Recognition of an MmcQ/YjbR family protein by a minibinder

A phenylalanine set in a loop, between a proline and a glycine, is the most distinctive residue of this site on an MmcQ/YjbR family DNA-binding protein from Campylobacterota. The binder is a helical chain of 65 residues. Nothing here has been measured: every structure and every effect on binding is a model's prediction.

Target sequence: MNLEQLENILNSKKGSTKEYPFGDDVAVFKVINKMFALVLWRELPLKINLKCLPTDAKIYREIYKCVKPGYHMNKKHWNTITIDDTIKDEIVIDMINESYHLVVCKLTKKEKNDLQHHI

Starting binder: MKIKELLKQFKSFEEQKEYFIKVFEKKSPKDIRFYYFMFENANEEELKDFFENVDEEEFLKIVNQ

Co-folded model of the target and the binder:
């Protein structure tokens, strides 16, 4: 999976915006102004920080060699995935969808309504 | 110490921002890149989201050094 494909997937999430709050090296994807993905786009292979349930995060680190504790992020709730040949694109997409869902789940009723209103 | 306890000393977002800018101006270039630009450019909501998701122990170690 290349950067263009990755960004297309991330931008496809409803209400997704791309910003650079940490400077040019990290593209941050947000929903209702909350981070759900951080892309280290200068890395080769690409790396992405994704939010995860704590128990799932530990399991993924044991199953996938390319999954490590989140870079500069809360190690309990965030993983860093190196998007290399050791992980299938479908698995990365599933992890993106999970991260997005976890962030949306914690939105207030008003914020969820705001998100739904723009469909 | 927790981030939320550290933040209690500040009366405003602007005071908080100025404090962390001063802290991170003096850090190594690698650490400065991730944290300094965020403090310089973030609005209040973005900073709150950052503190909710950052590695608290790692962040506080850097602040105190």
């Amino acid at each position: 999976m290349n950067l263009e494909q990755l960004e297309n997937i991330l931008n496809s999430k409803k209400g997704s915006t791309k910003e650079y709050p940490f400077g040019d090296d990290v593209a941050v994807f947000k929903v209702i102004n909350k981070m759900f993905a951080l892309v280290l786009w200068r890395e080769l292979p690409l790396k992405i920080n994704l939010k995860c349930l704590p128990t799932d995060a530990k399991i993924y680190r044991e199953i996938y060699k390319c999954v490590k504790p989140g870079y500069h992020m809360n190690k309990k709730h965030w993983n860093t995935i190196t998007i290399d040949d050791t992980i299938k694109d479908e698995i990365v997409i599933d992890m993106i969808n999970e991260s997005y869902h976890l962030v949306v789940c914690k939105l207030t009723k008003k914020e969820k309504n705001d998100l739904q209103h723009h469909i | 110490m927790k981030i939320k306890e550290l933040l209690k000393q500040f009366k405003s977002f602007e005071e908080q921002k100025e404090y962390f800018i001063k802290v991170f101006e003096k850090k190594s270039p690698k650490d400065i890149r991730f944290y300094y630009f965020m403090f310089e450019n973030a609005n209040e909501e973005e900073l709150k989201d950052f503190f909710e998701n950052v590695d608290e122990e790692e962040f506080l170690k850097i602040v105190n050094q």

At the outset, the binder's F34, F37, M38 and F50 gather around that phenylalanine, target F22. The binder's fourth helix runs past target K30, N33, K34 and M35, and the residues after it meet the target loop from H72 to K75. Each step alters the best design so far and is compared with it. Substitutions are always in the binder, and target residues are labelled as such.

1. After D49->G, the interface is predicted to be less stable. D49, in the fourth helix, packs against target K34 and M35 and hydrogen-bonds to the M35 backbone. With glycine, the binder has no reliably modelled position. Losing that anchor and making the helix more flexible may both contribute, and D49 stays.

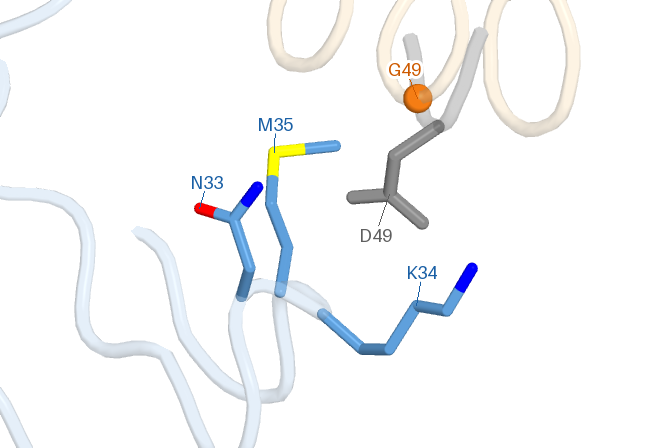
D49->G beside target N33, K34 and M35, with the old side chain in gray, the new in orange and target residues in blue. These views use one predicted model apiece and draw its polar contacts as dashes; the text follows the consensus of the predictions, so the two can differ.

2. Provided F34->Y, F37->L, M38->A and A42->M are present, the binder's hold is expected to tighten. In the third helix, Y34 still lies against target F22 and H72. L37 and A38 both keep touching target F22, but give up a contact with target G23 and a backbone hydrogen bond to target P21, respectively. Loop residue M42 reaches target P21 and F22, where alanine made no lasting contact, while N53 leaves target M35. The nonpolar surroundings of the target's ring may fit better, though no single substitution can be credited. All four are carried forward.

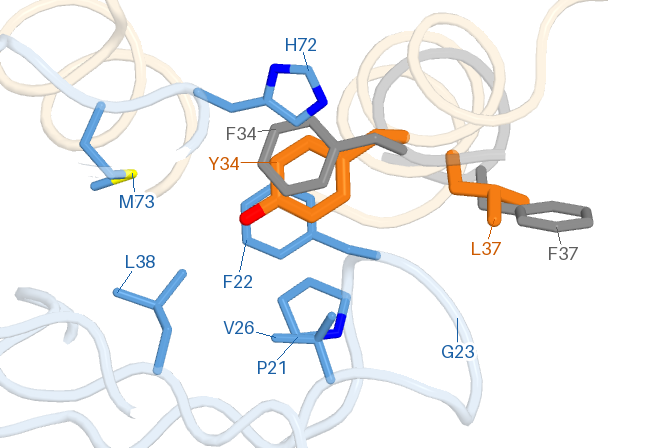
F34->Y and F37->L near target P21, F22, G23 and H72.

3. Judged against the best design so far, V23->T confers essentially no change in predicted binding. Neither residue makes steady contact with the target from this position in the second helix, and the two are similar in shape. V23 is retained.

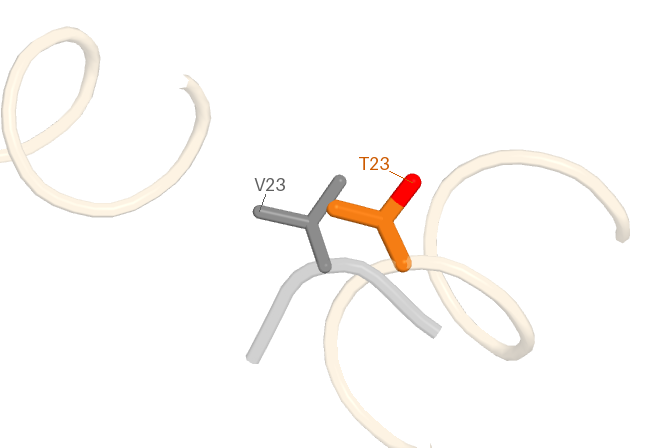
V23->T, with no target residue near enough to draw.

4. Once Y34->E, F50->Y, E52->L and D55->A are introduced, the computed interaction weakens greatly, and no dependable arrangement of the complex emerges. Y34 and F50 had flanked target F22, D55 had formed a salt bridge with target K75, and E52 had only grazed target N74. Bringing a charge and a hydroxyl to a nonpolar ring while removing an ion pair could be costly in several ways. The set is discarded.

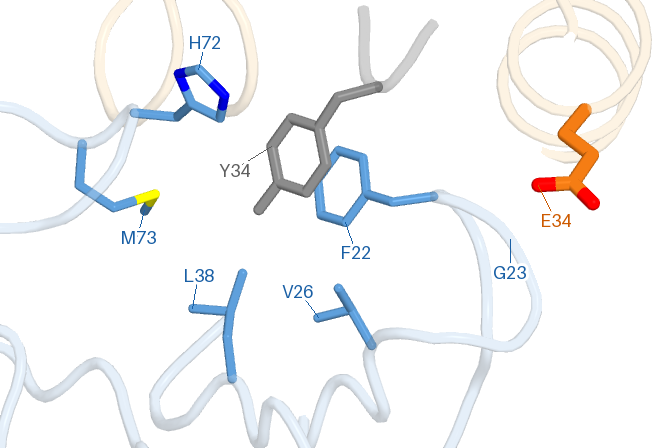
Y34->E, laid onto the earlier design's pose, near target F22, V26 and H72.

5. The combination D49->E, E52->V, V54->A and D55->F is predicted to give a much worse binder, again without a trustworthy placement. E52 and V54 had only brushed the target. Likelier causes are the longer reach of E49, which may miss the backbone of target M35, and the inability of F55 to pair with target K75, but the effects cannot be separated. None is kept.

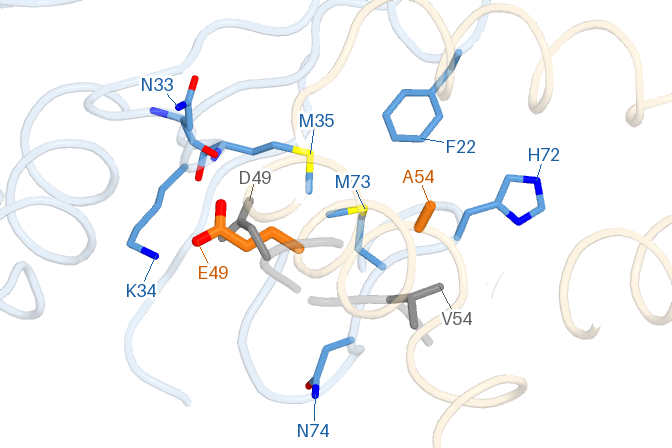
D49->E and V54->A, laid onto the earlier design's pose, near target K34, M35, H72 and N74.

6. If the binder is given P29->S, E46->Q and L47->I, it is predicted to bind the target better. E46, in the fourth helix, forms a salt bridge with target K30 but also sits close to the like charge of target E19. Q46 trades the bridge for hydrogen bonds to target E19 and N33. A neutral amide plausibly suits this mixed-charge patch, although positions 29 and 47, which stay off the target, may help through the fold. All three are carried forward.

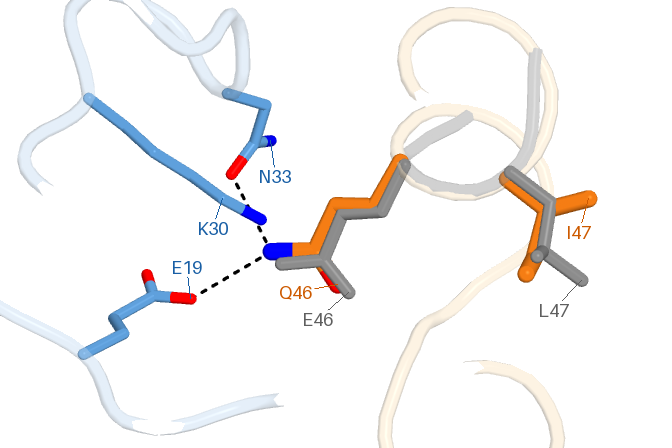
E46->Q and L47->I near target E19, K30 and N33.

7. The modelled interface after E58->K is less stable. From the fifth helix, E58 packs on target H72 and hydrogen-bonds to it. Lysine keeps only the packing, and Q46 loses its bond to target N33. The histidine seems to prefer a carboxylate partner, so E58 remains.

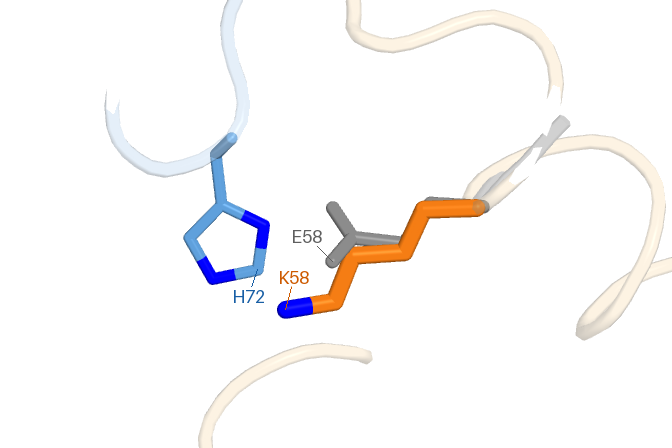
E58->K beside target H72.

8. With D31->G, N41->L, M42->F and E52->D present, the predicted hold loosens sharply, and the binder's placement becomes uncertain. D31 had rested on target H72, N41 had hydrogen-bonded to the backbone of target P21, and M42 had covered target P21 and F22. E52 was marginal. Leucine cannot replace the amide's bond, and a rigid ring may fit less readily than methionine. The group is dropped.

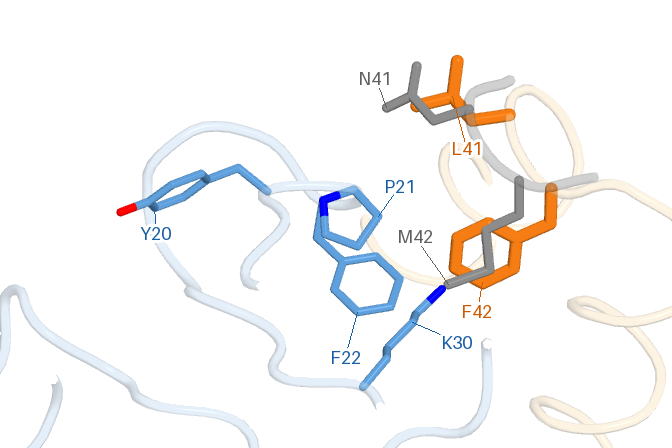
M42->F and N41->L near target Y20, P21, F22 and K30.

9. Against the best design so far, N53->F confers diminished binding in the model. At the end of the fourth helix, phenylalanine preserves the backbone bond to target N74 and the packing on target M35 and W78, and it also reaches target L38 and M73. However, the hydrogen bond to target W78 disappears, and D55 stops packing on target H72. Broader nonpolar contact apparently fails to repay these losses, and N53 stays.

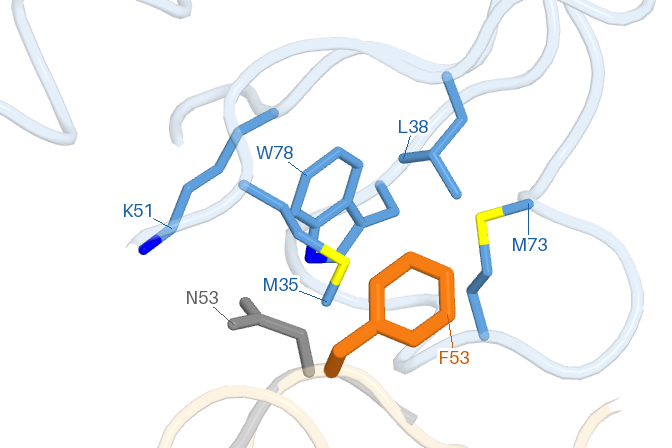
N53->F among target M35, L38, K51, M73 and W78.

10. Once K2->T, K22->E and E58->L are introduced, the predicted interaction weakens. Binder positions 2 and 22 lie off the interface. L58, like the lysine of step 7, touches target H72 without hydrogen-bonding to it. That shared loss suggests packing alone is insufficient here, though the other substitutions may contribute. None is adopted.

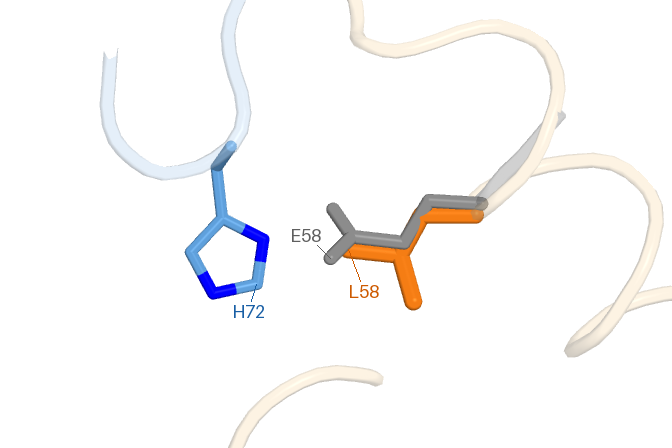
E58->L beside target H72.

11. The substitution I32->A gives what is predicted to be a much better binder. Neither residue at this position in the third helix makes steady contact with the target. Elsewhere, Y34 gains a hydrogen bond to target D25, E45 bonds to target N33, and E58 forms a salt bridge with target K75. A smaller side chain may let the helices settle differently, an indirect effect that the contacts do not establish. A32 is carried forward.

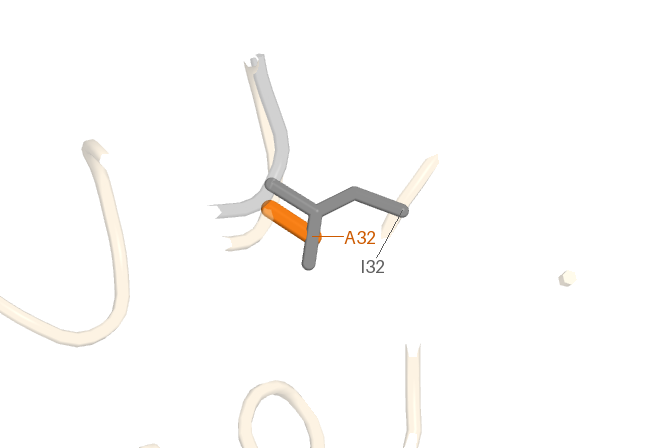
I32->A, with no target residue close enough to appear.

12. Given D31->E, M42->T, Q46->M and V54->F, the binder is expected to bind far worse. E31 touches target H72 without the hydrogen bond that D31 made, and T42 loses hold of target P21 and F22. M46 exchanges the bonds to target E19 and N33 for packing on target P21. The links from Y34 to target D25 and from E58 to target K75 also vanish. F54 adds a backbone bond to target N74, and Y34 and N53 gain some packing, but evidently too little to compensate. The set is dropped.

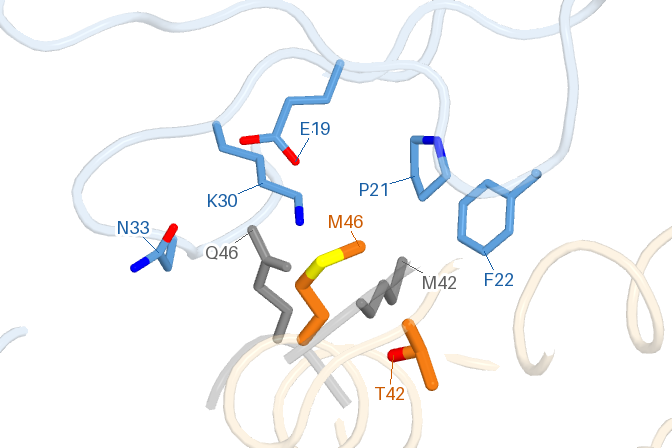
Q46->M and M42->T near target E19, P21, F22, K30 and N33.

13. After I21->L, E25->S, M42->G and I62->V, the computed interface is less stable. Of these binder residues, only M42 touched the target, and glycine leaves its place on target P21 and F22 empty. Y34 loses its bond to target D25 and E58 its bond to target H72, while packing shifts around target H72 and M35. The missing methionine is a plausible cause, though not an isolated one. The substitutions are set aside.

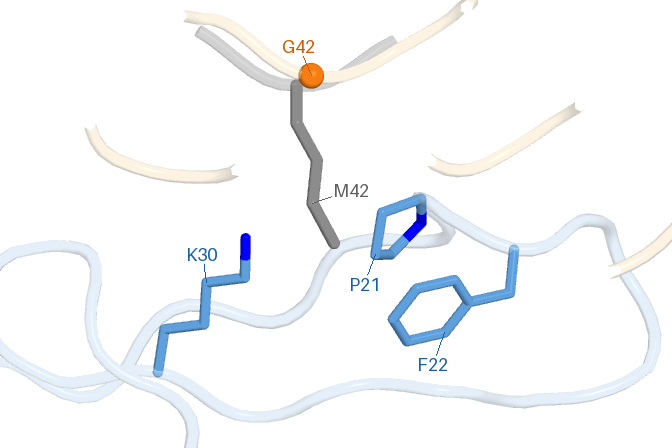
M42->G near target P21, F22 and K30.

14. Provided S29->P, Y34->F, M42->A and Q46->E are present, the hold is predicted to loosen greatly. All four restore starting residues, and position 29 remains off the target. F34 packs on target F22, V26 and H72 but has no hydroxyl for target D25. E46 regains target K30 along with the unfavorable approach to target E19. A42 still touches target P21 and F22 and makes a backbone bond to P21, but A38 and N41 lose their bonds to that proline, and D31 its bond to target H72. New salt bridges, from R33 to target D25 and from E52 to target K34, apparently cannot offset this. The reversions are not kept.

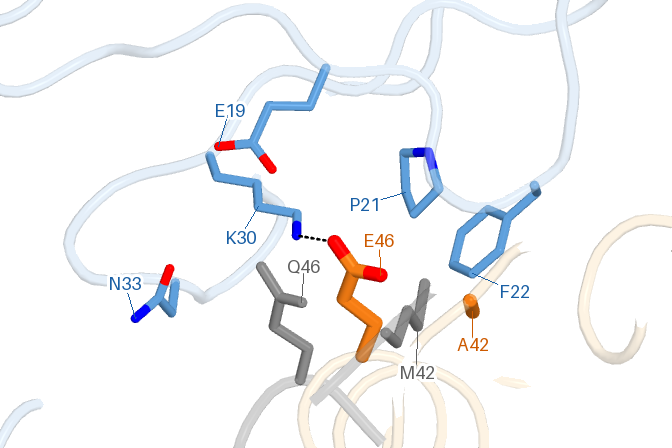
Q46->E and M42->A near target E19, P21, F22, K30 and N33.

15. Compared with the best design so far, K27->L confers diminished predicted binding. This loop position has no steady target contact with either residue, so the contacts do not explain the result. K27 stays.

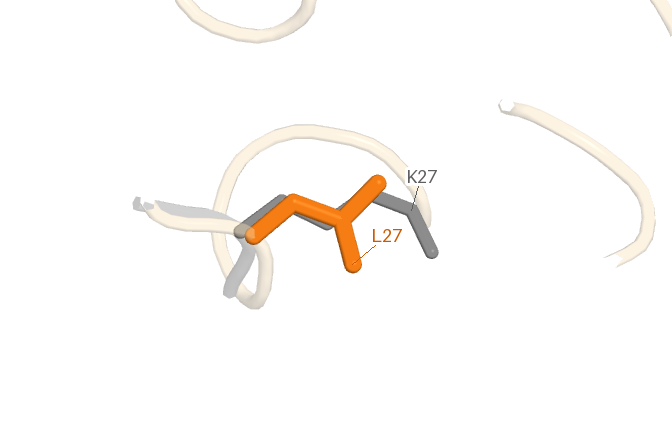
K27->L, with no target residue within drawing range.

16. Once K2->T, Q16->M and F51->L are introduced, the modelled interaction persists at about the same strength. None of these positions engages the target, and the loss of the backbone bond between A38 and target P21 appears tolerable. With no clear gain, the set is left out.

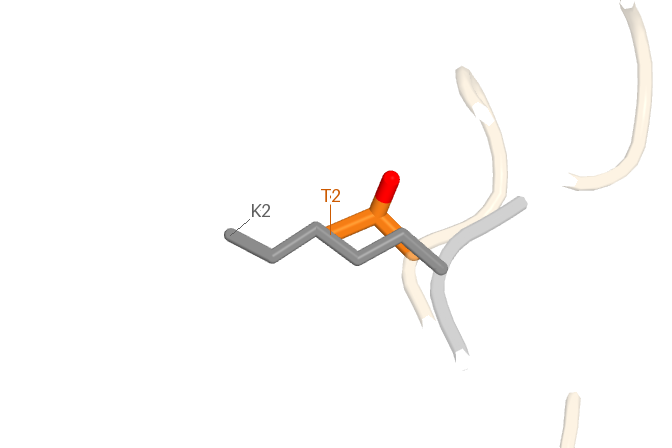
K2->T, with no target residue near enough to show.

17. The substitution Q9->K is probably a neutral change, according to the prediction. Both polar side chains make no lasting contact with the target from the first helix. Q9 is retained.

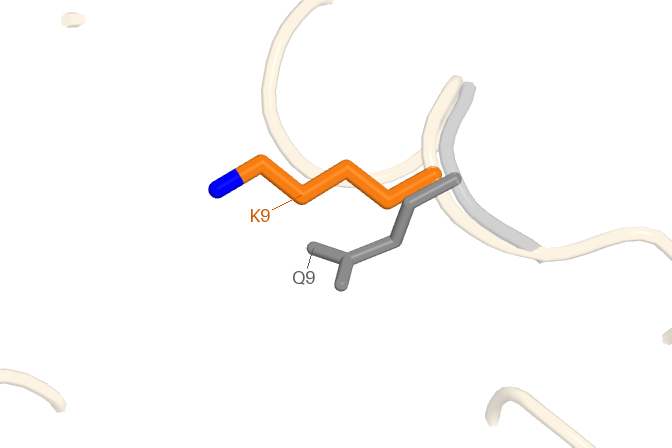
Q9->K, with no target residue close enough to draw.

The best design overall comes from step 11 and combines P29->S, I32->A, F34->Y, F37->L, M38->A, A42->M, E46->Q and L47->I. Its interface is modelled with confidence, and it is predicted to bind far better than the starting binder.

Final binder: MKIKELLKQFKSFEEQKEYFIKVFEKKSSKDARYYYLAFENMNEEQIKDFFENVDEEEFLKIVNQ

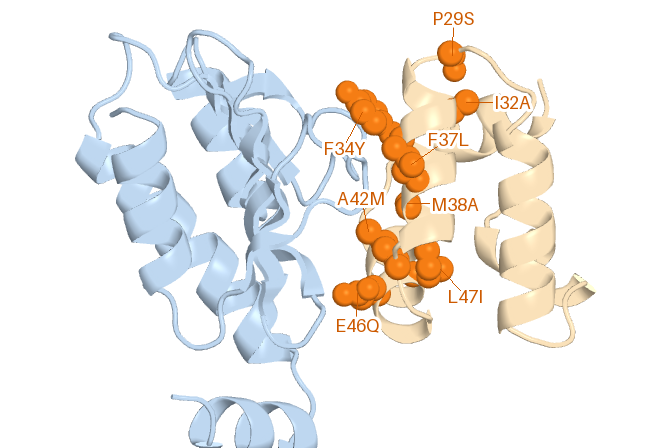
The whole final complex, with the target in pale blue, the binder in pale orange and side chains that differ from the start as orange spheres.

The predictions favor a nonpolar enclosure for target P21 and F22, built from binder Y34, L37, A38, M42 and F50, with the tyrosine's hydroxyl reaching target D25. Around it they favor well-matched polar groups. Amides serve at N41 for the backbone of target P21, at Q46 for target E19 and N33, and at N53 for target W78. Carboxylates serve at D49 for the backbone of target M35, at E45 for target N33, at D31 for target H72, and at D55 and E58 beside target H72 and K75. Off the interface, alanine is strongly preferred to isoleucine at position 32, and lysine is preferred to leucine at 27.

The clearest things to avoid, by these predictions, are glycine at binder position 49, phenylalanine at 53 and lysine at 58. Evidence from grouped substitutions also argues, less directly, against replacing M42 or D55, placing an acid at 46, or trading polar contacts for nonpolar bulk.